The target is a Cupin 2 conserved barrel domain-containing protein from Mycobacterium.

Target sequence: MHFQPDDIPSLTPDHGSGGMRSIRAGATNMEIGYSWCRTPVDTGPFYKGLPDDTCPCDHYGYVKSGSFRVIYTDGSQELIEDGSVYFIPKGHHFIYDEACELIEFNPHDQLQQLMQHFNVELAKVAEEGDVDSYKPKR

Starting nanobody binder, numbered sequentially like the target: QVQLQESGGGLVQPGGSLRLSCAASGFTSSIRSERWYRQAPGEEREFVAFIKVRSGRINYADSVKGRFTISRDNGKNTLYLQMNSLKPEDTAVYFCVAVRNDGTISWGQGTQVTVSS

The predicted pose of the binder on its target:
């Protein structure tokens, strides 16, 4: 089986600033995903309320274009640029300083935990009208 | 350990040109790519351009494409940004960034570019 990015179901509302697409690979515990970001985003505020206020999902991936920074719990960081293959264990957040496209393979159970939290945070943003809280603060 | 020193900022009129330089020192053989970022007061940091050291591959932000040129003198470990057709919206502090083979990042202190009449 194979997928073109546009044929992968969206996990997020279609939005000009970015999005996530993902599909479970059969009955496995793996998701095949495509994510993009077109404007600067600091994902740190998104994870407030999760364990250690960090992402609960391991990421295995490839940077198709652009780059992103990974911020670890100890405050250390790395920049992962296009052409890189990567593994990022849970306990992180991302900062997008430039437009970026990722192909990711995520554990299904961990991605479900993240998306359950994301849906709660998205509902709060819609109720409060504060989309600017996720812009990078530099 | 990589240290970065920017230079070449200043005041320039709209339509003018400036050339920024960034000299790298320390473990410069570990540099995988170099980038320019900029930040205006009260604004988010913005990507400007990058160059990969080994392949020479280059990319630009849409806002500067056709006006700015990134280049690198590998013999001098010096990164350049030639900025032409400058506009008031290009006014910012410009930062040089080195990305090492392990993904660790070194930032320069920044150089001010001001475009006004």
């Amino acid at each position: 089986m194979h997928f073109q990015p546009d044929d992968i179901p969206s996990l997020t509302p279609d939005h000009g600033s970015g999005g996530m697409r993902s599909i479970r690979a059969g009955a496995t515990n793996m998701e095949i995903g495509y994510s993009w970001c077109r404007t600067p985003v600091d994902t740190g505020p998104f994870y407030k309320g999760l364990p250690d206020d960090t992402c609960p999902c391991d990421h295995y991936g490839y940077v198709k274009s652009g780059s992103f920074r990974v911020i670890y719990t100890d405050g250390s960081q790395e920049l992962i640029e296009d052409g890189s293959v990567y593994f990022i264990p849970k306990g992180h957040h991302f900062i997008y300083d430039e437009a970026c496209e990722l192909i990711e393979f995520n554990p299904h159970d961990q991605l479900q935990q993240l998306m359950q939290h994301f849906n709660v945070e998205l509902a709060k943003v819609a109720e409060e009208g504060d989309v600017d809280s996720y812009k990078p603060k530099r | 350990q990589v240290q970065l020193q920017e230079s070449g900022g200043g005041l320039v009129q709209p339509g003018g040109s400036l050339r920024l330089s960034c000299a790298a020192s320390g473990f410069t053989s570990s540099i995988r790519s170099e980038r320019w970022y900029r930040q205006a007061p009260g604004e988010e940091r913005e990507f400007v351009a990058f160059i990969k050291v080994r392949s020479g591959r280059i990319n630009y932000a849409d806002s500067v494409k056709g006006r700015f040129t990134i280049s690198r003198d590998n013999g001098k470990n010096t990164l350049y940004l030639q900025m032409n057709s400058l506009k008031p919206e290009d006014t910012a502090v410009y930062f040089c960034v080195a990305v090492r083979n392990d993904g660790t990042i070194s930032w320069g202190q920044g150089t001010q570019v001001t475009v006004s009449s």

Every structure and binding outcome described here comes from a computational model, and none has been measured.

Do S33T, R35K and G103T together impair the nanobody's binding to the target?

Prediction: Yes, severely, so the starting design remains the parent, the one on which further changes are made. In the parent's CDR1, S33 hydrogen-bonds to target E81, while R35 lies against target L79 and forms salt bridges with E81 and E98. In CDR3, G103 makes a backbone hydrogen bond with L79. The variant cannot be placed reliably on the target. Threonine adds bulk and lysine lacks arginine's broad hydrogen-bonding head, but no single change can be blamed.

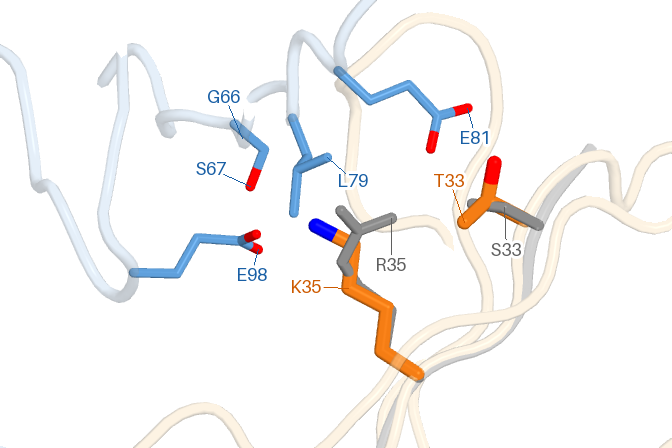
R35K and S33T are overlaid on the parent's pose near target L79, E81 and E98, with old side chains in gray, new ones in orange and target residues in blue. Only one of the repeated predictions is pictured each time, with dashes for its possible hydrogen bonds; some don't hold up in repeat predictions, and the text doesn't count them.

Is there any binding benefit from S33E, F50Y and T104G?

Prediction: None. The set is a major liability and is dropped. In the parent, F50 in CDR2 only grazes target D82 and E98, and T104 in CDR3 only grazes target Q77. No convincing complex emerges for the variant. S33E replaces a hydrogen-bond partner of target E81 with another acid, so repulsion is a plausible cause, although the other changes may contribute.

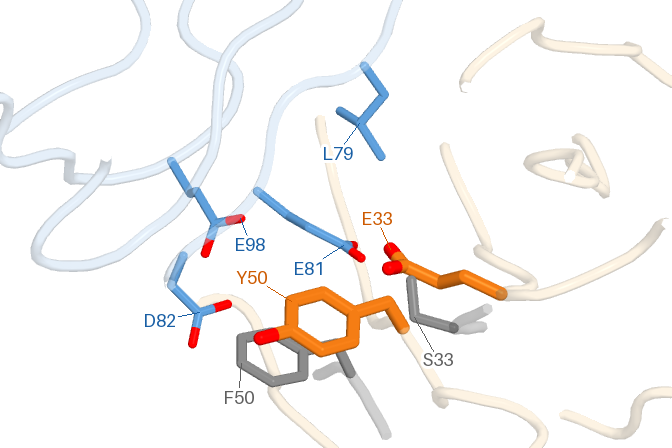
S33E and F50Y are shown with target L79, E81, D82 and E98.

Do R35I, D102F and I105V hurt binding?

Prediction: No, binding is essentially unchanged, and the parent stays. The nanobody does, however, dock differently. R35's salt bridges to target E81 and E98 give way to a glancing contact between I35 and target I23. CDR3 position 102 moves from the fringe of target E78 to the fringe of S10, D14 and R21. Where I105 rested on target R69, Q77 and L79, V105 rests on P9. With the pose so different, the similar outcome is no evidence that R35 is dispensable at the original site.

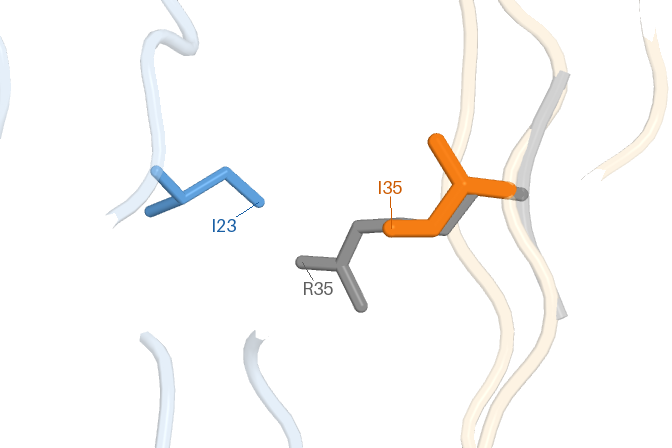
R35I is shown near target I23, with the parent overlaid on the variant's pose.

Do S33L, R57G and G103P raise, lower or preserve binding?

Prediction: They lower it sharply and are discarded. The model finds no dependable placement for this design. Leucine cannot make S33's hydrogen bond to target E81, and glycine cannot make the salt bridge from R57, in CDR2, to target D82. Proline restricts the backbone and removes its amide hydrogen just where G103 bonds to target L79. Any of these could account for the loss.

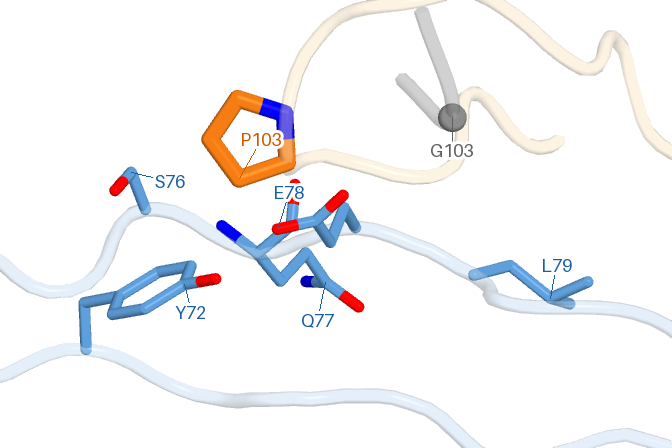
G103P is overlaid on the parent's pose beside target Q77, E78 and L79.

Would swapping the parent for the G103E variant improve our hit?

Prediction: No, it would be a large setback, so G103 stays. This change alone is enough to leave the complex unresolved. G103's backbone bonds to L79, on a target strand that also carries the acidic E78. Having no side chain may be what lets glycine approach so closely, and glutamate's negative charge could add to the difficulty.

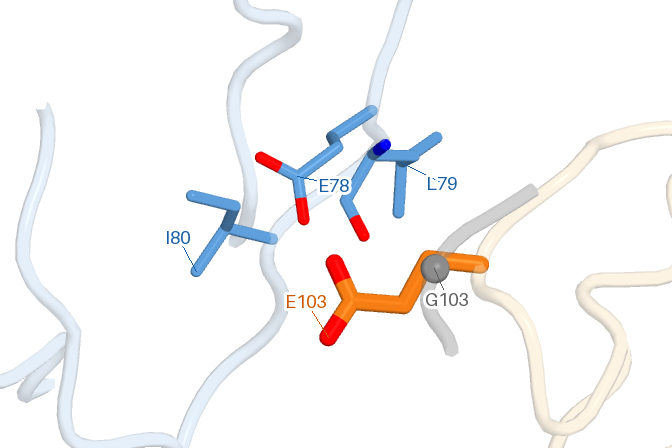
G103E is shown with target E78, L79 and I80.

Does R57K make this a better or a worse binder?

Prediction: Neither. It stays comparable, and the parent is kept. K57 forms the same salt bridge with target D82 that R57 does, and framework E44 gains one with target K135. Either long, positive side chain appears to suit this acidic loop residue.

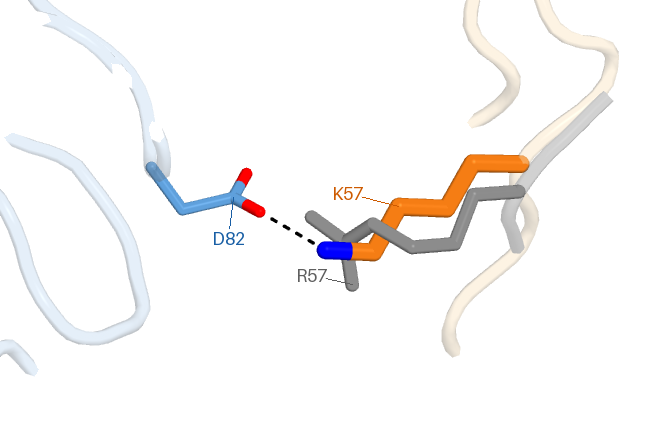
R57K is shown with target D82.

Does R100F impair binding?

Prediction: Yes, binding is impaired, and the change is dropped. R100, in CDR3, has no persistent contact with the target, yet the F100 variant has no trustworthy docked position. The contacts do not explain this. An effect on loop shape or on overall charge is possible.

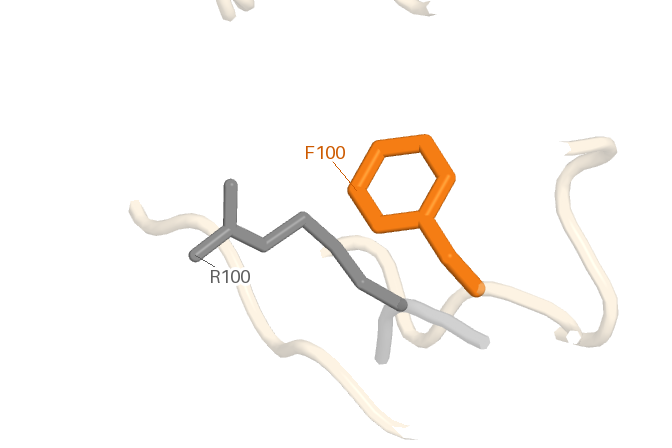
R100F is shown with no target residue close enough to be drawn.

Does binding gain anything from R32Q, F50A and R57K?

Prediction: Yes, there is a benefit, and this design becomes the parent. In CDR1, R32 lay against target E81, formed a salt bridge with it and hydrogen-bonded to the L79 backbone. Q32 simply hydrogen-bonds to E81. A50 gives up F50's faint contacts with target D82 and E98, while K57 keeps the bridge to D82. Framework Y37 also stops leaning on target D97, and I105 on Q77.

The design improves despite these losses, so the contacts offer no clear reason. Since R57K alone is neutral, the gain probably involves the smaller side chain at 32, at 50 or at both.

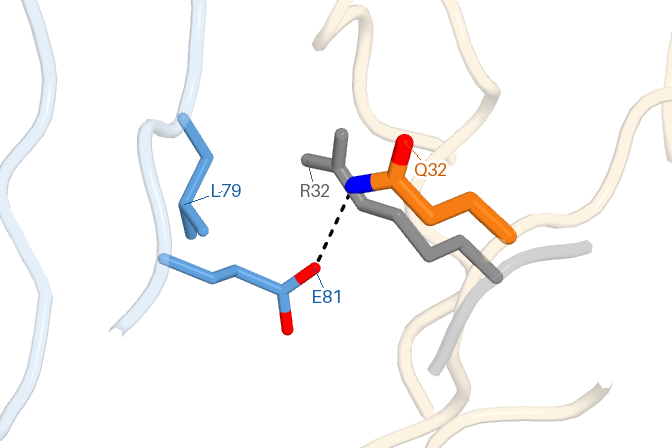
R32Q is shown with target L79 and E81.

Do Q32K, V99I and G103H hurt the new parent's binding?

Prediction: Yes, they hurt it, and none is kept. K32 loses Q32's hydrogen bond to target E81 and finds no steady partner, despite its positive charge. In CDR3, I99 lies against target L79 and E81 just as V99 does. H103 rests on target E78 but lacks glycine's backbone bond to L79. Meanwhile binder R35 gains contact with L79, and I105 moves from target R69 toward Q77 and E78. The added packing may be a poor trade for the lost hydrogen bonds, though the changes are not separated here.

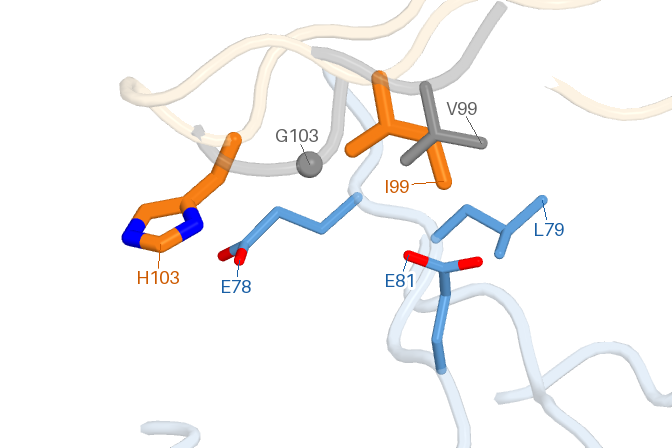
V99I and G103H are shown with target E78, L79 and E81.

Which way do S33R, R35H and I105M move binding, if at all?

Prediction: They raise it, and all are carried into the next parent. S33 offered a hydrogen bond to target E81. In a shifted pose, R33 forms salt bridges with E81, D82 and E98, lies along E81, E98 and S67, and hydrogen-bonds to S67. It largely takes over from R35, which had bonded to S67, E81 and E98, while the shorter H35 keeps a hydrogen bond to E98. M105 retains I105's contact with target R69 and exchanges L79 for D97.

Elsewhere on the binder, Y37 gains a hydrogen bond to the target's D97 backbone, F47 meets P40, and K52 settles against E81. K52's salt bridge to D82 and G103's bond to L79 are lost. Arginine may reach the acidic cluster better from position 33 than from 35, but the credit belongs to the whole set.

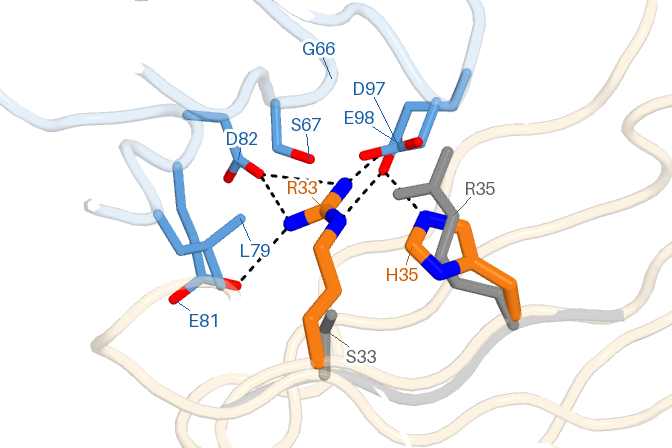
S33R and R35H are shown with target S67, E81, D82 and E98, with the parent overlaid on the variant's pose.

Would replacing the parent with the R33L, K52Q and K57Y variant be a step forward?

Prediction: No, it would be a long step back, and the parent stands. No credible binding arrangement is found. Leucine cannot reproduce R33's salt bridges or its hydrogen bond to target S67. In CDR2, K52 had touched target E81 and bonded to the D82 backbone, and K57 had formed a salt bridge with D82. Every change removes a positive charge facing an acidic surface, which probably matters collectively.

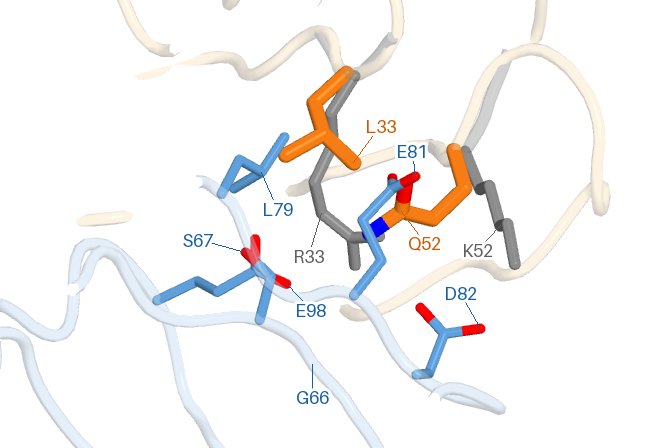
R33L and K52Q are overlaid on the parent's pose near target S67, E81, D82 and E98.

Is the binder better or worse with R33S, V99A and N101G?

Prediction: Much worse, so these changes are left behind. Again the model cannot settle on a pose. Serine is too short and uncharged to span target E81, D82 and E98 as R33 does, and this time there is no R35 to stand in. Alanine offers target L79 less hydrophobic surface than V99. N101, in CDR3, supplies the parent's backbone hydrogen bond to L79, and glycine could keep that bond but may loosen the loop. Their separate shares are unknown.

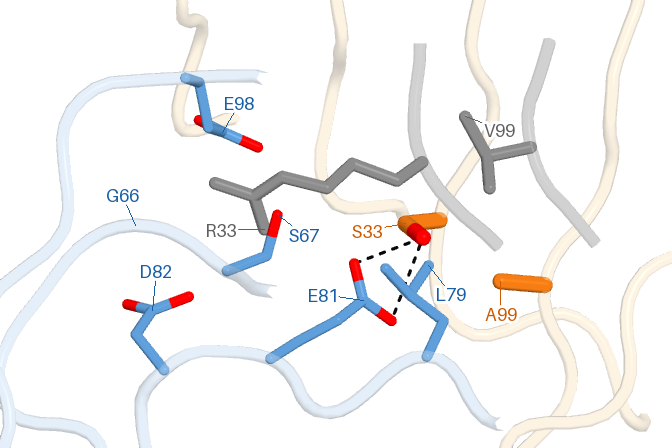
R33S and V99A are shown with target L79, E81, D82 and E98.

Does K52N impair binding?

Prediction: No, it improves binding, and this design becomes the parent. K52 lay against target E81 and hydrogen-bonded to the backbone of D82, whereas N52 hydrogen-bonds to the D82 side chain. Binder K57 loses its salt bridge with D82, though it stays in contact. As the only change, K52N earns the credit. With R33 already engaging these acids, a short, neutral hydrogen-bond donor may fit better than another long cation.

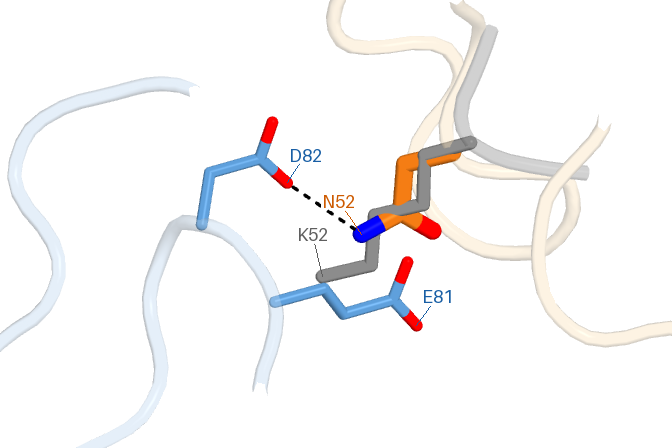
K52N is shown with target E81 and D82.

Is there a binding benefit from R33S, H35R and N52R?

Prediction: None. Binding suffers greatly, and the parent is retained. The pose shifts, and R33's network shrinks to a hydrogen bond from S33 to target E81. R35 replaces H35's hydrogen bond to target E98 with salt bridges to E81 and E98, a hydrogen bond to S67 and contact with L79. R52 touches E81 and bonds to the D82 backbone, much as lysine did.

Binder Q32, E44 and K57 gain contacts with target E81, K137 and D82, respectively. However, Y37 loses its bond to the D97 backbone, and N59, in CDR2, loses its hydrogen bonds to target E98 and the A99 backbone. The design carries more positive charge than its parent, which suggests that placement matters more than the total.

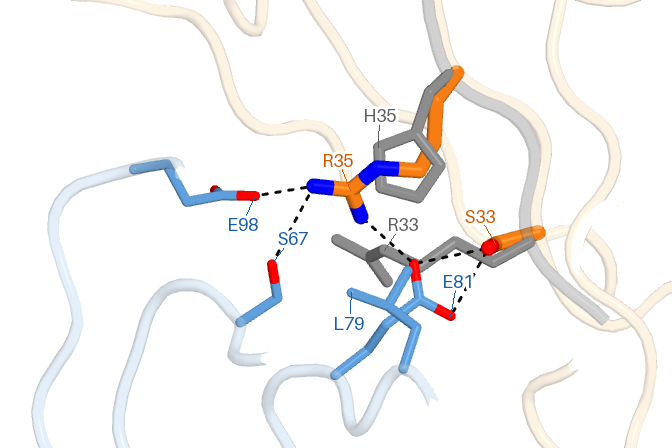
R33S and H35R are shown with target S67, L79, E81 and E98, with the parent overlaid on the variant's pose.

Do N59D, G103D and T104N hurt binding?

Prediction: Yes, badly, and they are not adopted. The variant has no well-defined position on the target. In the parent, N59 bonds to target E98 and the A99 backbone, G103 now only skims target R69, Q77 and L79, and T104 has no lasting contact. Adding acids near an acidic site is a likely problem, but this design cannot show which change matters most.

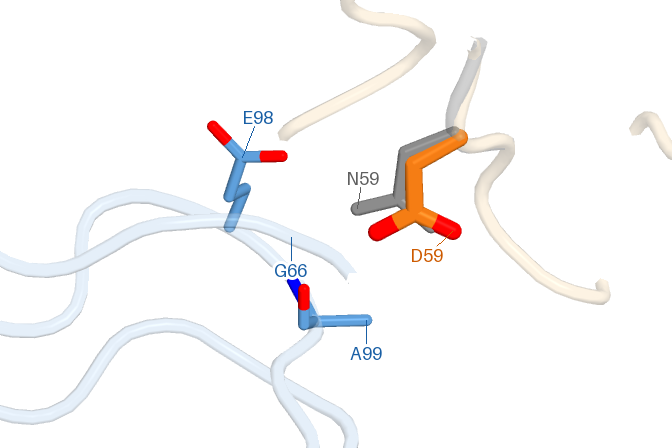
N59D is overlaid on the parent's pose near target G66, E98 and A99.

Does N59D on its own raise, lower or preserve binding?

Prediction: It lowers binding steeply, so N59 stays. Aspartate is nearly the same shape as asparagine, but it swaps a donor amide for a negative charge. The hydrogen bonds to target E98 and A99 disappear, and D59 sits close to the like charges of target D82 and E98. Binder R33 also loses its bond to target S67, and new contacts from Q32 to L79 and E81 do not make up for it. Lost hydrogen bonding together with repulsion is the likely explanation.

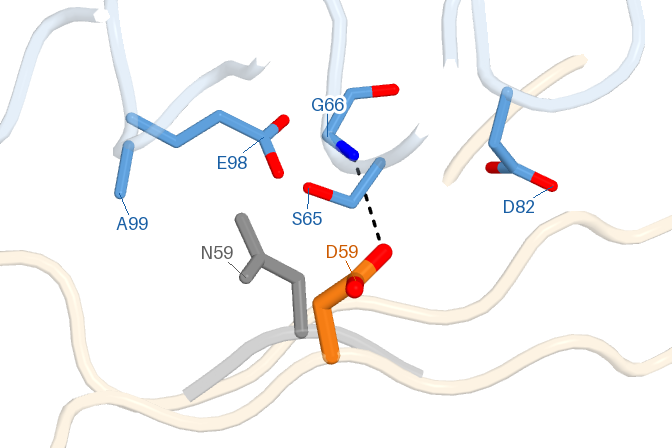
N59D is shown with target D82, E98 and A99.

The best design overall is the one produced by K52N, carrying R32Q, S33R, R35H, F50A, K52N, R57K and I105M. It is predicted to bind far better than the start, with moderate confidence in the modelled interface.

Final sequence: QVQLQESGGGLVQPGGSLRLSCAASGFTSSIQREHWYRQAPGEEREFVAAINVRSGKINYADSVKGRFTISRDNGKNTLYLQMNSLKPEDTAVYFCVAVRNDGTMSWGQGTQVTVSS

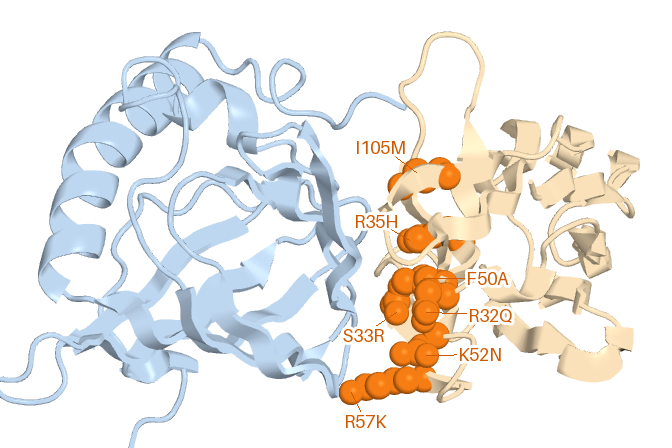
The final complex is shown with the target in pale blue, the binder in pale orange and the side chains that differ from the start as orange spheres.

The predictions favor a binder that meets the target's acidic E81, D82 and E98 with one well-placed arginine and a surround of hydrogen-bond donors. Here that means R33 at the center, H35 and N59 toward E98, and N52 toward D82. Changes made singly support asparagine over lysine at 52 and over aspartate at 59, whereas R33 and H35 are supported only as part of a group. Position 57 accepts lysine or arginine in the starting design.

Around this core, the favored pose has hydrophobic V99 and the backbone of N101 against target L79, flexible M105 against R69 and D97, and framework Y37 bonded to the D97 backbone. Aromatic F47 covers target P40 and E98, and W107 lies against R138.

The predictions argue against acids at binder positions 59 and 103, and probably 33, and against adding positive charge without regard to fit. They also favor keeping G103, since every design that replaces it fares worse, and R100, whose exchange for phenylalanine is costly even though it has no steady contact with the target.